Engineer: The site on this DUF2511 domain-containing protein from Enterobacterales mixes hydrophobic side chains, charges and exposed loop backbone. How does a 94-residue minibinder cover it without stranding polar groups?

The target is MKRLFLLFPLFSLSFQSIAAPIETVSKLQFGDKWAFTREEVMLDCRANQALFVINPSTLVQYPLNDIATEMMRIGKVNAKSLDIILLNDSKNPAQKMSIEPFQQAALALCDKK

The starting binder is DYDYSDEEIKKLIKEYVNKSQNSDDEEEAKKLKDELFEKIKNNKRVLSLLSKEEKGKYPFLKIVSDLFKGASEEEIMIAKIIVKSMQKYVAENQ

The two are predicted to dock like this:
């Protein structure tokens, strides 16, 4: 009788288990802020706001924030280091391009449910 | 022109994830992705869910979440990407 309510104690932490949409972003959209070695990538926001960038040709995923990086480190996802697909900053070539604009775009996907 | 069931689609996606994770050849990964999409692109159930999403009555992502409940992170990701690719394909071929 009440067992169905006991099966969903995790819903207090997960917001309806609705998958957020995946969106394609491009170099044309971001101009000189574009950070990736490819001209298009997909952005994905998952549970607990874990953020990923995805190569649309291979569907290889790359962690875009600390939460997703930890998921990769512990083996929860099969992902590769984000640095593999990052451009060097043209103004500071010893550093990678800022990923902040893409973190913000990916976070916004979790609000579109 | 076979119309796969929900369970068959899940199995196809699981098989794709297993094969692609064992490949570091980008051309092979792309080939596998294209083969999977060709099998699913005309699936009547997925096309029906896309039509409902366009009307704003029921988000297809909730339907994807329900269909792939308990699936791996990669399986759910692939399901979302397939549906997104189908949306683009339908829009470009109207």
């Amino acid at each position: 009788m009440k067992r169905l309510f006991l099966l969903f104690p995790l819903f207090s932490l997960s917001f309806q288990s609705i998958a957020a949409p995946i969106e394609t972003v491009s170099k044309l959209q971001f101009g000189d802020k574009w950070a990736f070695t490819r001209e298009e990538v997909m952005l994905d926001c998952r549970a607990n706001q874990a953020l990923f960038v995805i190569n649309p040709s291979t569907l290889v995923q790359y962690p875009l924030n600390d939460i997703a990086t930890e998921m990769m480190r512990i083996g929860k996802v099969n992902a590769k280091s984000l640095d593999i697909i990052l451009l060097n900053d043209s103004k500071n070539p010893a550093q990678k391009m800022s990923i902040e604009p893409f973190q913000q775009a990916a976070l916004a996907l979790c609000d579109k449910k | 022109d076979y119309d796969y069931s929900d369970e068959e689609i899940k199995k196809l996606i699981k098989e794709y994830v297993n094969k692609s994770q064992n490949s570091d050849d980008e051309e092979e990964a792309k080939k596998l992705k294209d083969e999977l999409f060709e099998k699913i692109k005309n699936n009547k159930r997925v096309l029906s869910l896309l039509s409902k999403e366009e009307k704003g009555k029921y988000p297809f992502l909730k339907i994807v979440s329900d269909l792939f409940k308990g699936a791996s992170e990669e399986e759910i990701m692939i399901a979302k990407i397939i549906v997104k690719s189908m949306q683009k394909y339908v829009a470009e071929n109207q």

Analyst: Through complementary packing and polar partners. All structures and binding changes here are computed, not measured.

Engineer: For the first trial, Leu61Phe+Ser65Tyr+Met77Arg, which way does predicted binding move?

Analyst: Sharply downward. Binder position 61 loses its packing against target Ala19, Ala20 and Pro21, while position 65 makes no steady contact either way. Binder Arg77 puts a positive charge beside target Arg46, where methionine was neutral. Repulsion and lost packing may both contribute.

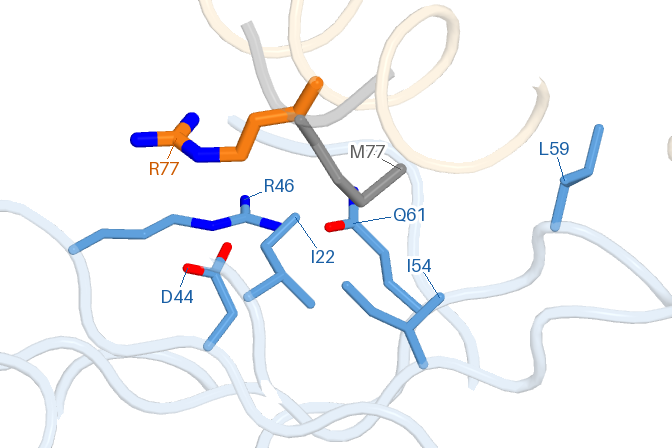
Met77Arg near target Asp44 and Arg46, with the old side chain gray, the new orange and target residues blue. These views use one predicted model apiece and draw its polar contacts as dashes; a bond that most other predictions lack is treated as absent in the text.

Engineer: Is Lys80Ala predicted to bind less well than the start?

Analyst: Yes, much weaker binding is predicted. Binder Lys80 forms a salt bridge with target Asp44, hydrogen-bonds to the Ala20 backbone and lies against Ala19 and Ile22. Alanine only grazes Ile22 and the binder shifts, suggesting a lost anchor.

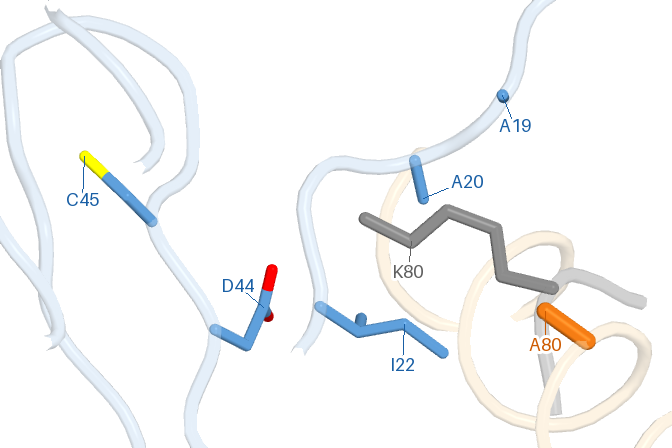
Lys80Ala near target Ala20, Ile22 and Asp44.

Engineer: So if I introduce Lys57Glu+Leu61Gln+Lys80Gln, does predicted binding go down?

Analyst: No, it goes up, making this the current lead. Binder Gln80 gives up the salt bridge but hydrogen-bonds to the target backbone at both Ala20 and Ile22. Binder Gln61 adds a backbone bond at target Ala19, where leucine only packed. Position 57 has no steady contact before or after. The amides plausibly suit this exposed loop, though none of the replacements is isolated.

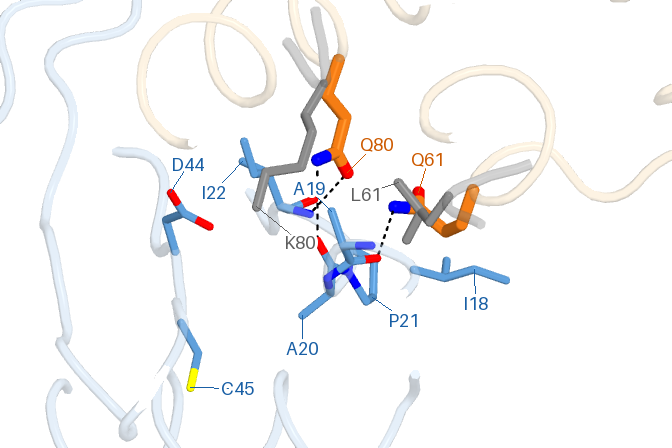
Lys80Gln and Leu61Gln along target Ile18 to Ile22.

Engineer: Would Gln21Asp+Glu73Leu+Glu74Val be expected to bind less well than the current lead?

Analyst: Yes, far less well in the prediction, which cannot place the binder reliably. In the lead, binder Gln21 meets target Asn78, binder Glu73 meets target Arg46 and Ala47, and binder Glu74 hydrogen-bonds to target Gln61 and Asn78. Leucine and valine side chains cannot supply the glutamates' hydrogen bonds, which may contribute.

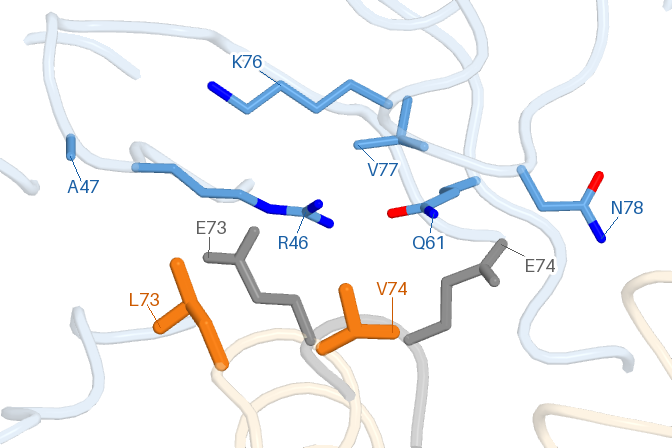
Glu74Val and Glu73Leu near target Arg46, Gln61 and Asn78.

Engineer: Does Glu73Lys alone retain less predicted affinity?

Analyst: Yes, far less, again without a dependable binding pose. Binder Glu73 rests against target Arg46 and hydrogen-bonds to the Ala47 backbone. Reversing the charge beside that arginine probably causes repulsion.

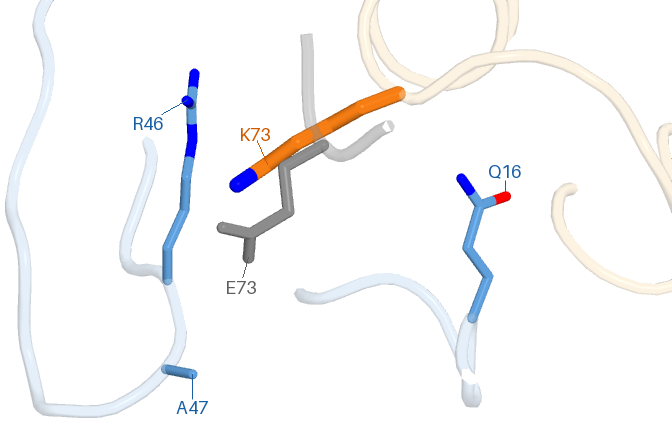
Glu73Lys near target Arg46 and Ala47.

Engineer: For Lys62Ile+Glu73Asp, what is the direction of any change?

Analyst: Downward: predicted binding deteriorates greatly. Binder Asp73 keeps the charge and the contact with target Arg46 but loses the Ala47 backbone bond, perhaps for lack of reach. Binder Ile62 settles against target Ile18 while binder Gln61 and Ser65 leave it, so either replacement could be responsible.

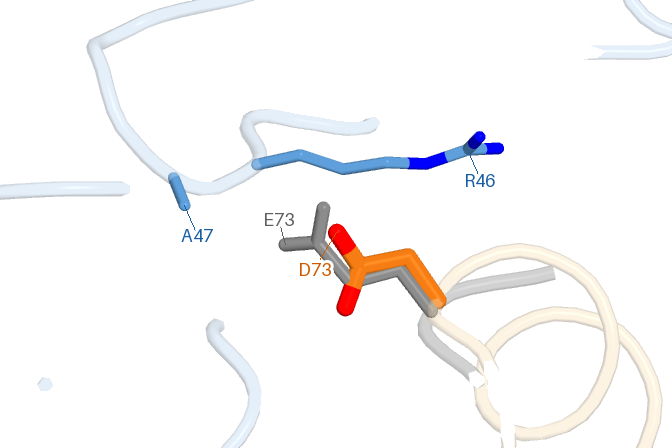
Glu73Asp near target Arg46 and Ala47.

Engineer: Would one expect Lys33Val+Ile81Val to bind less well?

Analyst: No, better binding is expected, and both join the current lead. Binder Val33 trades lysine's backbone hydrogen bonds for packing across target Ser57, Thr58 and Leu59. Binder Val81 stays against target Ile22, Met42 and Ile54, exchanging Leu59 for Pro56. Compact side chains may let the binder seat better, as its Ser20, Gln21 and Asn22 gain hydrogen bonds.

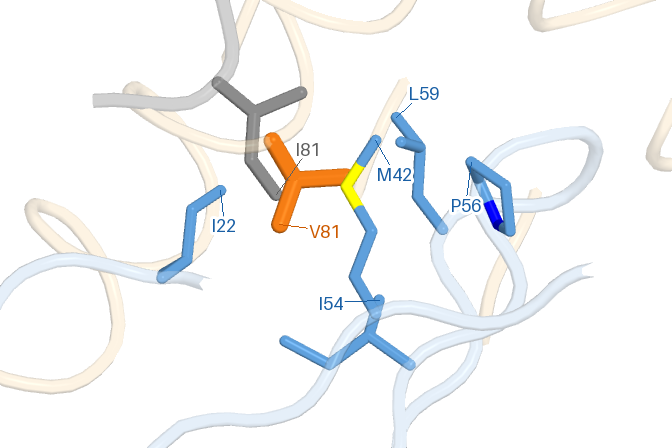
Ile81Val among target Ile22, Met42, Ile54 and Pro56.

Engineer: If I introduce Ile78Arg+Ser85Ala, does modelled binding drop?

Analyst: No, it is predicted to hold about steady, and the lead stays unchanged. Binder Arg78 leaves target Ile54 and approaches the like-charged Arg46, but hydrogen-bonds to the Leu59 backbone. Binder Ala85 loses serine's bond to target Pro56. Gains and losses may cancel.

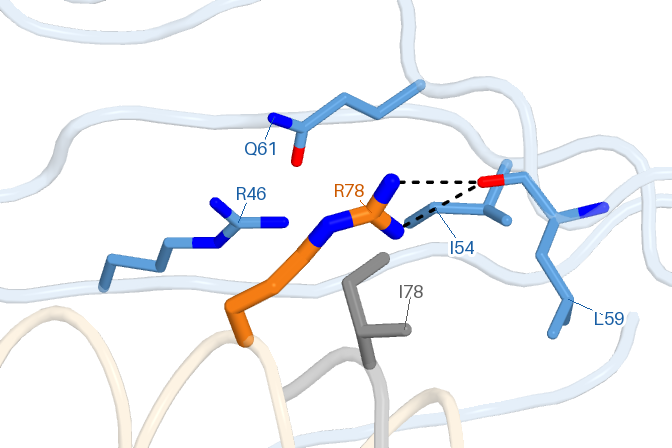
Ile78Arg near target Arg46, Ile54, Leu59 and Gln61.

Engineer: Would Ala29Gln+Val81Lys+Ser85Ala be expected to bind less well than the current lead?

Analyst: Yes, less well, by prediction. Binder Gln29 adds contact with target Val60, but binder Lys81 keeps only Ile54 from valine's target patch, and binder Ala85 again lacks the backbone bond. A charge on that hydrophobic patch is a plausible cost, though not isolated.

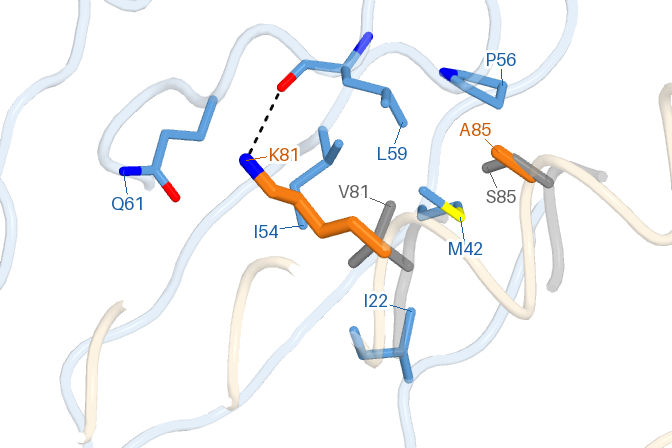
Val81Lys and Ser85Ala near target Ile54 and Pro56, with the old binder laid onto the new pose.

Engineer: Does Val33Gln+Glu74His retain less predicted affinity?

Analyst: Yes, much less, as modelled. Binder Gln33 replaces valine's packing with a backbone bond to target Pro56. Binder His74 still bonds to target Gln61 but loses Val77 and Asn78. The pose shifts, and either replacement might drive that.

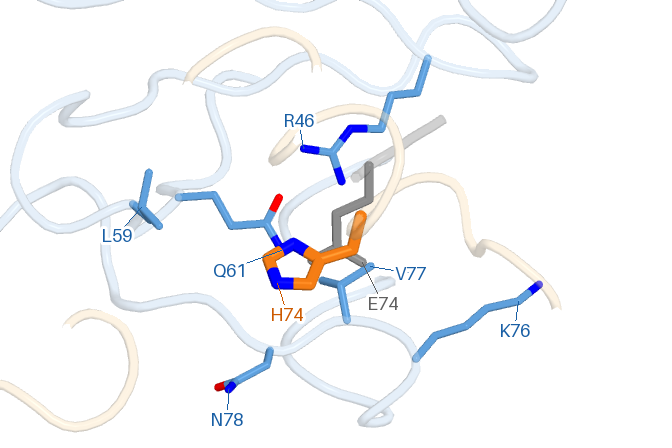
Glu74His near target Gln61, Val77 and Asn78.

Engineer: Which way does computed binding move with Glu74Phe+Ile82Trp?

Analyst: Steeply downward in the prediction. Binder Phe74 touches target Gln61 without glutamate's hydrogen bonds, and binder Trp82 merely brushes target Leu59, where isoleucine packed. The rings seem to add bulk without improving fit.

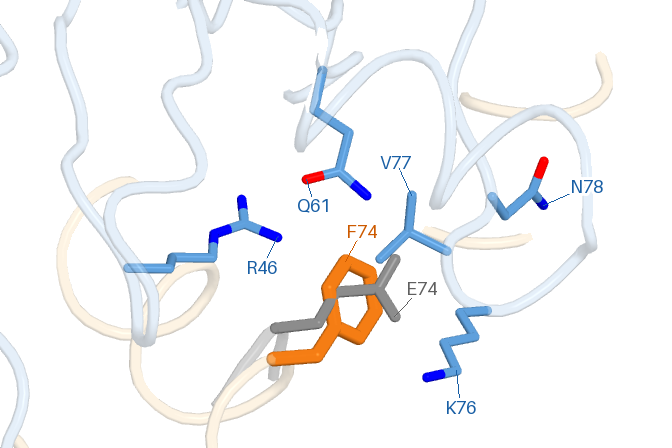
Glu74Phe near target Gln61, Val77 and Asn78.

Engineer: Is weaker binding predicted for Val33Lys+Glu73Gln?

Analyst: Yes, far weaker binding is predicted. Binder Lys33 regains a backbone bond to target Pro56 but loses Thr58. Binder Gln73 keeps the contact with target Arg46 and the Ala47 bond, without the charge. Poorer electrostatics may matter, but these modest contact changes do not explain so large a drop.

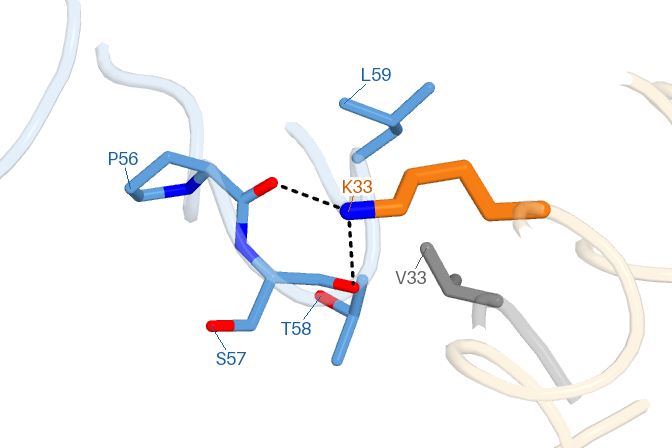
Val33Lys beside target Pro56 to Leu59.

Engineer: So if I introduce Met77Ile, does predicted binding go down?

Analyst: No, it rises, and this becomes the current lead. Binder Ile77 keeps methionine's contacts with target Ala19, Asp44 and Arg46, dropping Ala20. Binder Glu73 gains a salt bridge to target Lys113 and, like binder Ile76, now touches target Ala19, although binder Glu74 loses some contacts. The less flexible, branched side chain may seat this helix better.

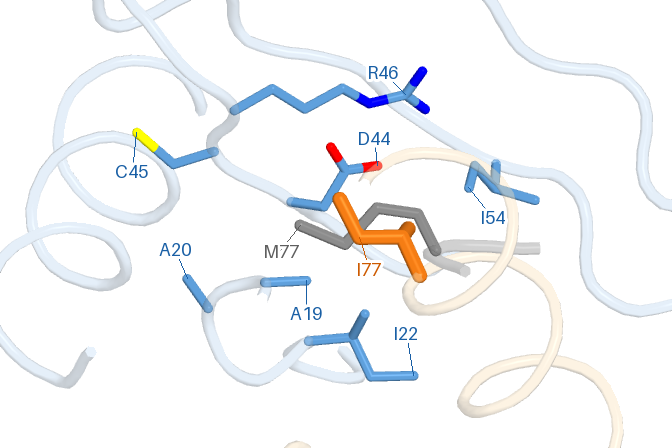
Met77Ile near target Ala19, Asp44 and Arg46.

Engineer: Would Gln21Val+Gln80Lys+Val81Leu be expected to bind less well?

Analyst: Yes, it is predicted to bind far less well. Binder Val21 loses the backbone bond to target Leu59, though it finds other contacts. Binder Lys80 loses the bond to target Ile22 without recovering its original salt bridge, and binder Leu81 loses target Met42 and Pro56. Their shares cannot be separated.

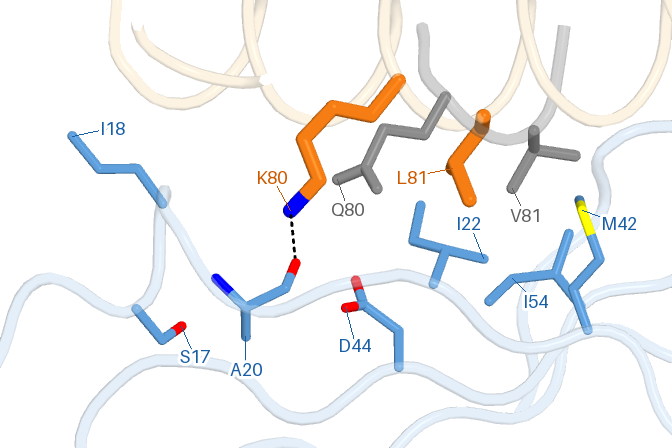
Val81Leu and Gln80Lys near target Ala20, Ile22, Met42 and Ile54.

Engineer: Does Val33Phe retain less predicted affinity than the current lead?

Analyst: Yes, its computed affinity is much lower. Binder Val33 fits against target Ser57, Thr58 and Leu59, whereas phenylalanine finds no lasting contact, and hydrogen bonds elsewhere disappear. The ring is probably too large for this spot.

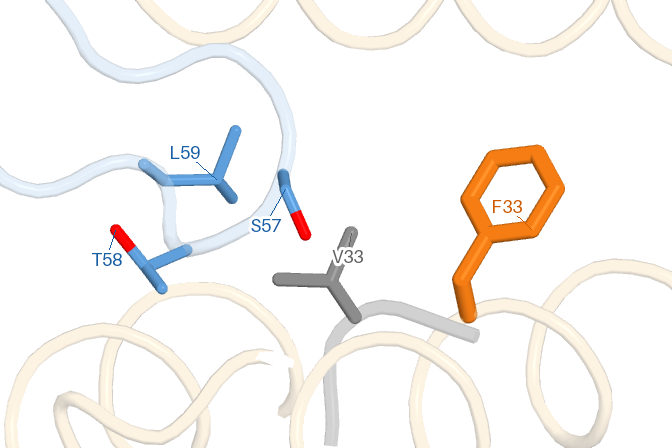
Val33Phe beside target Ser57, Thr58 and Leu59.

Engineer: For Ala29Phe+Lys62Glu, which way does modelled binding change?

Analyst: Downward: predicted binding deteriorates severely. Binder position 29 moves from target Thr58 to Ser57 and Leu59, the pose shifts, and binder Val33 loses target Ser57 and Thr58. Crowding is plausible, but binder Glu62 also reverses a charge and loses a faint contact with target Phe15.

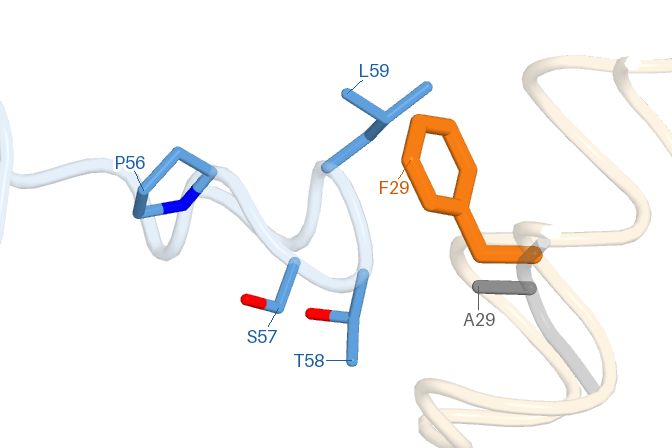
Ala29Phe beside target Pro56 to Leu59, with the old binder laid onto the new pose.

Engineer: Which design is best overall?

Analyst: The one carrying Lys33Val+Lys57Glu+Leu61Gln+Met77Ile+Lys80Gln+Ile81Val. It is predicted to bind far better than the start, with a confidently modelled interface.

Its sequence is DYDYSDEEIKKLIKEYVNKSQNSDDEEEAKKLVDELFEKIKNNKRVLSLLSKEEKGEYPFQKIVSDLFKGASEEEIIIAQVIVKSMQKYVAENQ

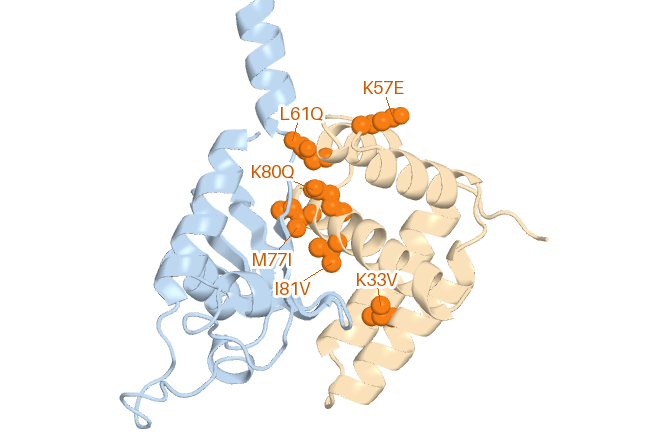
The final complex, with the target pale blue, the binder pale orange and side chains that differ from the start as orange spheres.

Engineer: What does this target want from a binder?

Analyst: The predictions favor hydrogen bonds to its exposed backbone, notably from binder Gln80 to target Ala20 and Ile22, with binder Gln61 alongside. They favor compact hydrophobic binder residues: Val33 on the target's Ser57 to Leu59 stretch, Ile77 against target Ala19, Asp44 and Arg46, and Val81 on the patch around target Met42. They also favor binder glutamates at 73, beside target Arg46, and at 74, bonding to target Gln61.

Single replacements argue against alanine at binder position 80, lysine at 73 and phenylalanine at 33. Combined replacements suggest, less firmly, avoiding arginine at 77, lysine or leucine at 81, and rings at 29, 61, 74 and 82.